Target, the phage gp6-like head-tail connector protein from Corynebacterium: MKIILADLESWLDIRLTGNERDVAESIIEAVNVTVTKWHGDPDTWEKRFHTGAVMLAAHLWHRRGTPGGVTAFGDEGRLYVQKHDPQAAMLLGLGGWTIPRVG

Starting minibinder: SLFERLVKVARREAKIFHEKYKDDFPGFLKEVESILDDLENKNFETALERFKNLEKRTKREYKDQPGLPAYVNLIRFLMDIVMLAKNVYEAQ

Here is the predicted structure of the unmutated complex.
């Protein structure tokens, strides 16, 4: 089943309006297309793919945000997800963090 | 189209971040917009490579700027948008 805005809002525990909602909806639609490329028809997705898609959308949303205070440099965005969101990578069947190539 | 919406999101987010930090990173928005022109023209690999190079140069040249972490996050977000846009474009 495709993810929807409510799934992301529930995951983040927030309500999205205005520009933030427009950005989030674009991300969600693109994530649904991407996961469809990887795993086929959303009506046939394993439940873990739906959960992983929500987590991926949340990660992309979080990356656009500006965390306050101290931040580290380098490949922090990529390493942050791998370190703090390995469940999304695992749920989506991505092995390390890399997106699988379609064979 | 979803592809066009993703390009619009990328351009708008770049402008929002730049307005916040523009005095610290002169010329940054112009270069980002040029890379987003490559994205809009479906030159996905070129756009990605240019964003990777921009991240490296920005970290090197603006090491002490307080907004640097936010700009690095913006560049990485824009690279994610390029990948999403490629998937969307290829799925049509």
């Amino acid at each position: 089943m495709k993810i929807i805005l409510a799934d992301l809002e529930s995951w983040l525990d927030i309500r999205l309006t205005g520009n933030e909602r427009d950005v989030a909806e674009s991300i969600i639609e693109a994530v649904n297309v991407t996961v469809t490329k990887w795993h086929g028809d959303p009506d046939t997705w394993e439940k873990r793919f739906h959960t992983g898609a929500v987590m991926l959308a949340a990660h992309l949303w979080h990356r656009r945000g500006t965390p306050g205070g101290v931040t580290a440099f380098g490949d922090e965005g990529r390493l942050y997800v791998q370190k703090h969101d390995p469940q999304a990578a695992m749920l989506l069947g991505l092995g390390g963090w890399t997106i699988p190539r379609v064979g | 189209s979803l592809f066009e919406r993703l390009v619009k999101v990328a351009r708008r987010e770049a402008k929002i971040f730049h307005e916040k930090y523009k005095d610290d990173f002169p010329g940054f928005l112009k270069e980002v917009e040029s890379i987003l022109d490559d994205l809009e023209n479906k030159n996905f690999e070129t756009a990605l490579e240019r964003f990777k190079n921009l991240e490296k140069r920005t970290k090197r040249e603006y090491k002490d700027q307080p907004g640097l972490p936010a700009y690095v996050n913006l560049i990485r977000f824009l690279m994610d948008i390029v990948m999403l846009a490629k998937n969307v474009y290829e799925a049509q």

All structures and binding outcomes here are computed predictions, not measurements.

## Mutant 1: positions 68, 70 and 80

The binder substitutions are Leu68 to Phe, Ala70 to Ile and Asp80 to Phe. Only Asp80 has steady contacts, packing on target Leu60 and forming a salt bridge with target Arg63. The changes seem to hurt predicted binding badly. The binder shifts, and Phe80 meets target Leu56, Leu60 and Tyr80. The lost bridge or added bulk may be responsible, but neither is tested alone.

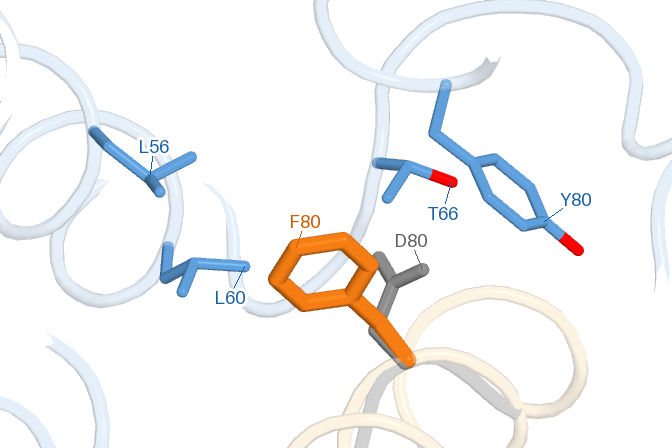
Asp80 to Phe near target Leu56, Leu60 and Tyr80, with the old side chain (overlaid) gray, the new orange and target residues blue. Each close-up shows one of several predicted models, with close polar atoms joined by dashes; only those that persist from model to model count as bonds in the text.

## Mutant 2: position 76

Binder Arg76, which rests against target Arg63, changes to Leu. The mutant is expected to bind about as tightly, and the starting sequence remains the working design. Leu keeps the contact, suggesting that it needs no positive charge.

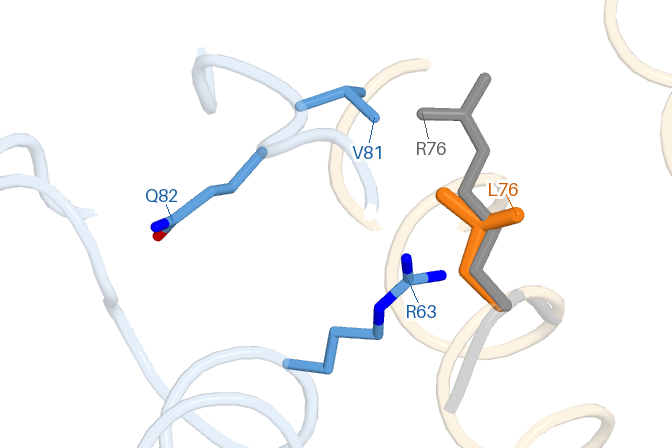
Arg76 to Leu, overlaid near target Arg63.

## Mutant 3: position 13

Binder Glu13, which packs and pairs with target Arg64, changes to Asp. The modelled interface is plausibly more stable, and this becomes the working design. Asp keeps the salt bridge, while binder Arg12 gains one with target Glu20. The shorter acid may let the first helix settle more favorably.

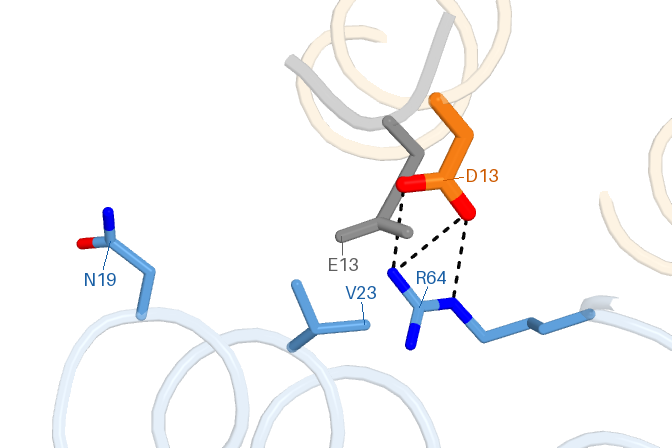
Glu13 to Asp beside target Asn19, Val23 and Arg64.

## Mutant 4: positions 12, 13 and 77

The substitutions are Arg12 to Tyr, Asp13 to Pro and Phe77 to Ser. Arg12 and Asp13 pair with target Glu20 and Arg64 respectively, and Phe77 lies against target Ile27, Arg63 and Arg64. The binder is now predicted to engage far less readily, with no reliable placement. Proline may disrupt the helix, and serine offers little of the ring's packing surface.

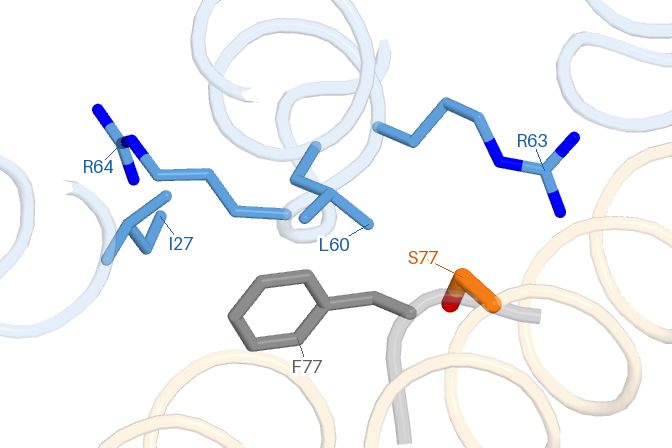
Phe77 to Ser among target Ile27, Leu60, Arg63 and Arg64.

## Mutant 5: position 12

Binder Arg12 changes to Lys. The arginine pairs with target Glu20 but also sits near the like charge of target Arg64. In the prediction, the mutant underperforms the working design. Lys instead packs on and hydrogen-bonds to target Asn19, so keeping the charge does not preserve the contacts.

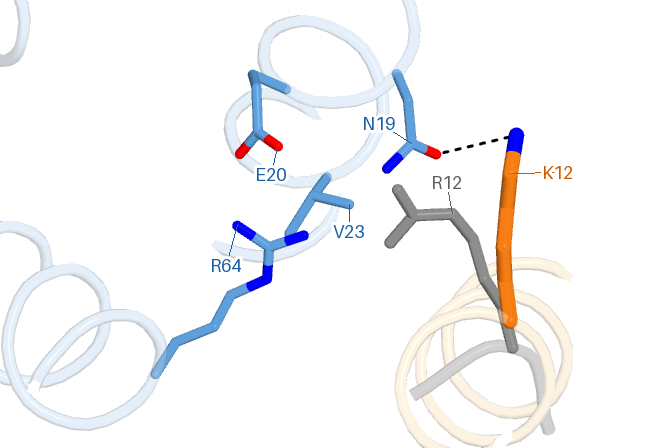
Arg12 to Lys near target Asn19, Glu20 and Arg64.

## Mutant 6: positions 2, 69 and 80

The substitutions are Leu2 to Tyr, Pro69 to Phe and Asp80 to Leu. Leu2 touches target Ser26, Glu29 and Ala30, Pro69 has no steady partner, and Asp80 contacts target Leu60 and Arg63. The predicted verdict is much worse. No dependable binding arrangement emerges, leaving the cause unresolved.

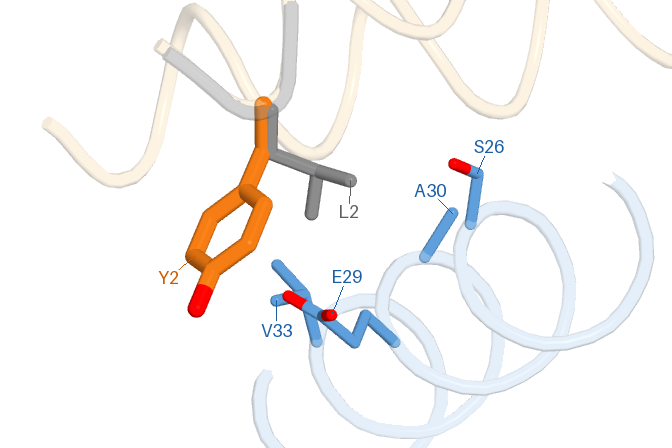
Leu2 to Tyr on the earlier pose, near target Ser26, Glu29 and Ala30.

## Mutant 7: positions 13, 69 and 76

Binder Asp13 returns to Glu, alongside Pro69 to Phe and Arg76 to Ser. Asp13 pairs with target Arg64, Arg76 grazes target Arg63, and Pro69 makes no lasting contact. The combination seems to hurt predicted binding. Glu keeps its salt bridge, but binder Arg12 loses target Glu20. This fits the earlier preference for Asp, though the other substitutions may contribute.

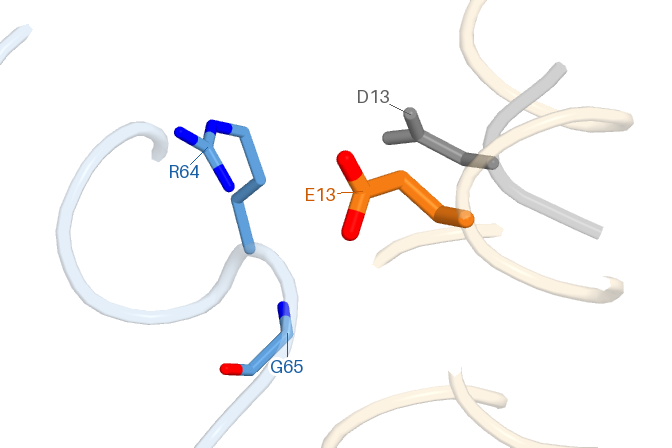
Asp13 to Glu beside target Arg64 and Gly65.

## Mutant 8: position 80

Binder Asp80, against target Leu60 and paired with target Arg63, changes to Met. The mutant is expected to bind less tightly. Met touches both residues, and binder Asn73 gains a hydrogen bond to target Arg63. This flexible side chain's packing apparently fails to repay the lost salt bridge.

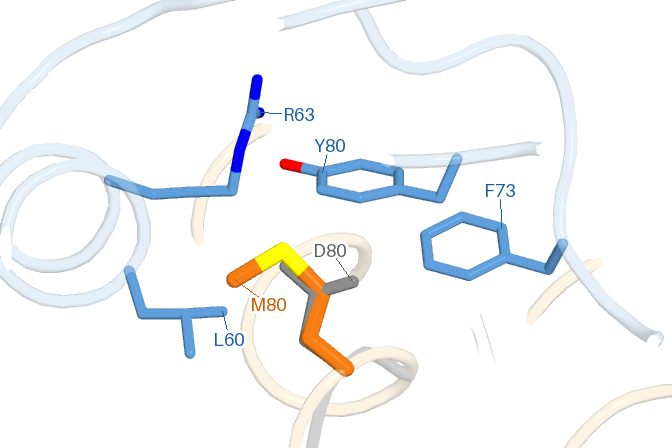
Asp80 to Met, overlaid near target Leu60 and Arg63.

## Mutant 9: position 12

Binder Arg12, between target Glu20 and Arg64, changes to Phe. The modelled interface is plausibly as stable as before, and Arg stays. Phe only brushes target Asn19 and Arg64, while binder Arg5 gains packing on target Ser26. The bridge to Glu20 thus looks dispensable, and its loss alone cannot explain the lysine result.

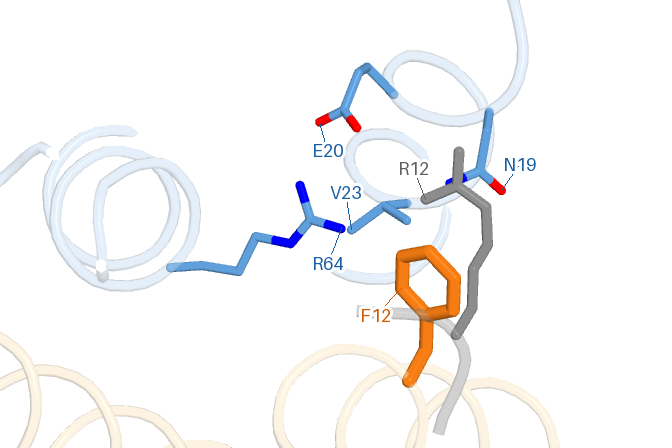
Arg12 to Phe near target Asn19, Glu20 and Arg64.

## Mutant 10: positions 12, 73 and 80

The substitutions are Arg12 to Leu, Asn73 to Asp and Asp80 to Asn. Arg12 pairs with target Glu20, Asn73 skims target Arg63, and Asp80 contacts target Leu60 and Arg63. The binder is now predicted to attach far less readily. Asp73 gains a backbone hydrogen bond with target Arg63, but binder positions 12, 13 and 80 all lose their salt bridges, probably outweighing that gain.

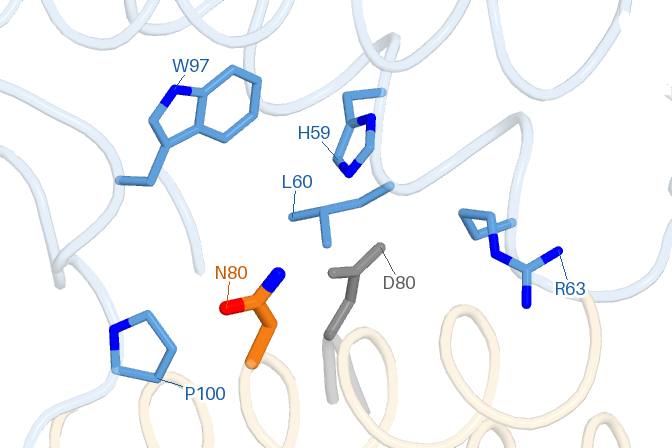
Asp80 to Asn near target Leu60, Arg63 and Pro100.

## Mutant 11: positions 9, 76 and 80

The substitutions are Val9 to Ile, Arg76 to Trp and Asp80 to Leu. Val9 touches target Val23, Arg76 grazes target Arg63, and Asp80 contacts target Leu60 and Arg63. With these in place, the mutant is predicted to outbind the working design, and replaces it.

Ile9 and Leu80 retain target Val23 and Leu60 respectively, and Trp76 lies against target Arg63. In the shifted pose, binder Asn73 hydrogen-bonds to that arginine, binder Met83 reaches target Trp38, and binder Leu84 reaches target Val31. Broader nonpolar packing may outweigh the lost salt bridge. No substitution earns individual credit, and Leu80 also appears in mutant 6, which fares poorly.

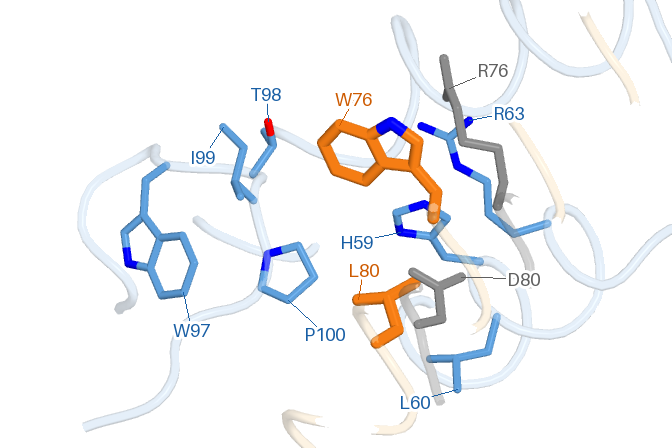
Asp80 to Leu and Arg76 to Trp near target His59, Leu60, Arg63 and Ile99.

## Mutant 12: position 73

Binder Asn73, which packs on and hydrogen-bonds to target Arg63, changes to Thr. The predicted result is far worse. Thr keeps the packing but loses the bond, perhaps because its hydroxyl has less reach. Binder Met83 also loses target Trp38, and binder Leu84 loses target Val31 and Thr34, suggesting that this bond helps position the whole helix.

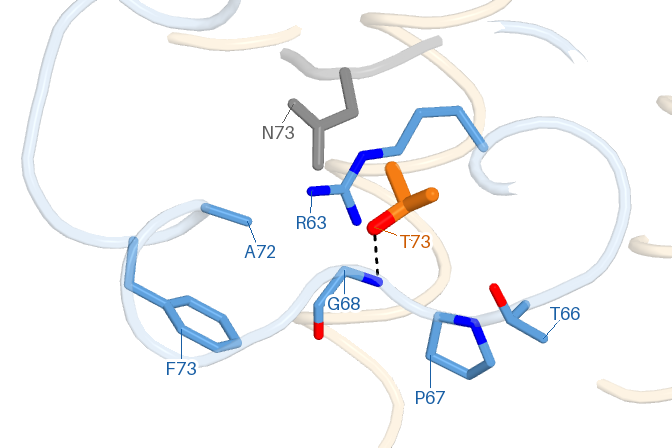
Asn73 to Thr near target Arg63 and Thr66.

## Mutant 13: positions 2, 45 and 84

The substitutions are Leu2 to Phe, Glu45 to Ile and Leu84 to Met. Leu2 touches target Ser26, Glu29 and Ala30, and Leu84 sits among target Ala30, Val31, Thr34 and Leu60. Glu45 has no steady partner. The changes seem to damage predicted binding severely, leaving no credible pose. Reshaping two packed leucines may be too disruptive.

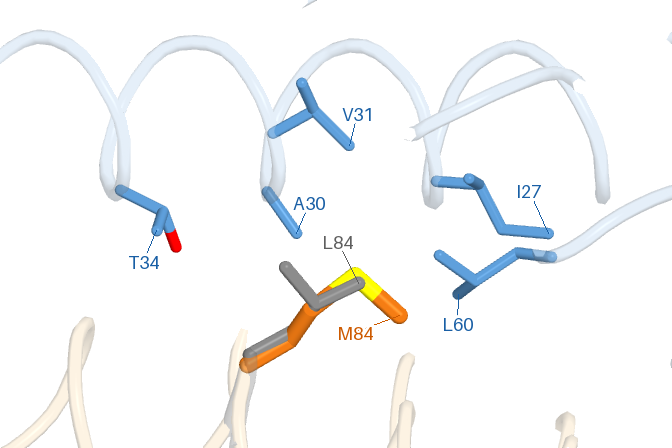
Leu84 to Met on the earlier pose, among target Ala30, Val31, Thr34 and Leu60.

## Mutant 14: position 84

Binder Leu84, with those same four partners, changes to Ile. The mutant is expected to bind much less tightly. Ile keeps only target Ala30 and Thr34. Binder Met83 loses target Trp38, and binder Asn87 loses its hydrogen bond to target Thr34. Since Leu and Ile are isomers, shape is the likely cause: Ile branches closer to the backbone.

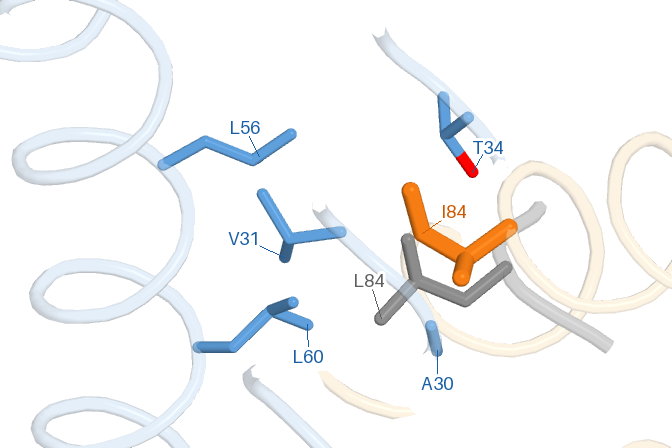
Leu84 to Ile among target Ala30, Val31, Thr34 and Leu60.

## Mutant 15: positions 6, 80 and 90

The substitutions are Leu6 to Lys, Leu80 to Met and Glu90 to Phe. The leucines touch target Ala30 and Leu60 respectively, and Glu90 pairs with target Lys37. The modelled interface is plausibly far less stable, with no trustworthy placement. Putting charge on a nonpolar contact and removing a salt bridge could both contribute.

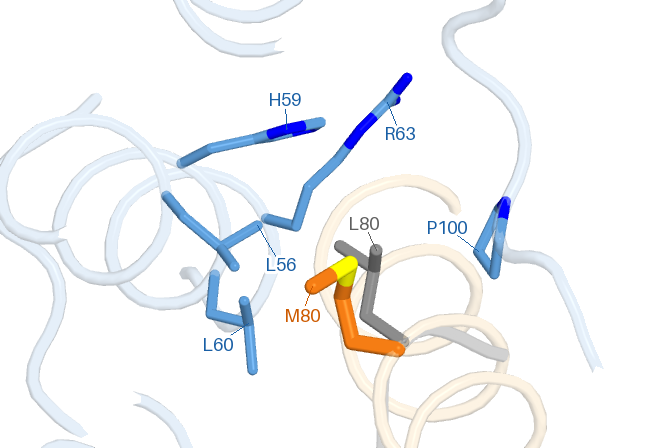
Leu80 to Met on the earlier pose, near target Leu60 and Arg63.

## Mutant 16: positions 45, 70 and 73

The substitutions are Glu45 to Leu, Ala70 to Ser and Asn73 to His. Only Asn73 steadily contacts the target, hydrogen-bonding to its Arg63. The binder is now predicted to engage far less readily. His still touches target Arg63 but bonds to the backbone of target Ala72 instead. Losing the Arg63 bond may be costly, as with Thr, although His is not tested alone.

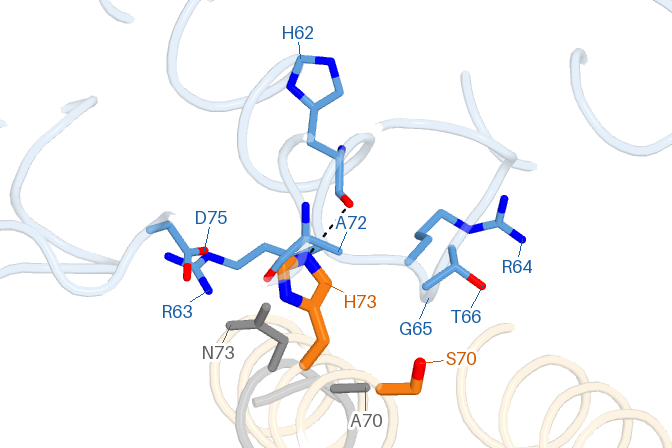
Asn73 to His and Ala70 to Ser near target Arg63 and Ala72.

## What the target wants

The best design is mutant 11, predicted to bind far better than the start. It carries Val9 to Ile, Glu13 to Asp, Arg76 to Trp and Asp80 to Leu.

Final sequence: SLFERLVKIARRDAKIFHEKYKDDFPGFLKEVESILDDLENKNFETALERFKNLEKRTKREYKDQPGLPAYVNLIWFLMLIVMLAKNVYEAQ

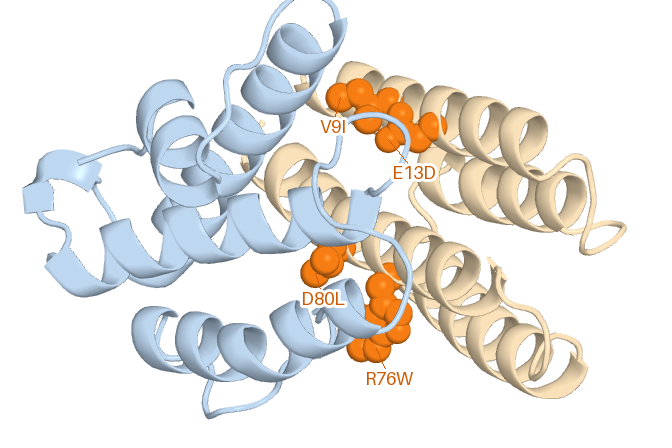
The final complex, with the target pale blue, the binder pale orange and substituted side chains as orange spheres.

The predictions favor a nonpolar face built from the binder's first and fourth helices. Binder Leu2, Leu6 and Val88 surround target Ala30, Ile9 covers target Val23, and Met83 meets target Trp38. Binder Phe77, Leu80 and Leu84 gather on target Leu60, with leucine's shape particularly favored at 84. Ile9, Trp76 and Leu80 are supported only as a set.

Among polar contacts, the predictions favor a short acid at binder position 13 for target Arg64, and Asn at 73 for target Arg63. Binder Arg5 pairs with target Glu29, Asn87 bonds to target Thr34 and Lys37, and Glu90 pairs with that lysine, though none of these three is tested alone.

The single substitutions predicted to be worth avoiding are Thr at binder position 73, Ile at 84, Lys at 12 and Met in place of Asp80. Against this target, similar chemistry is no guarantee of a similar fit.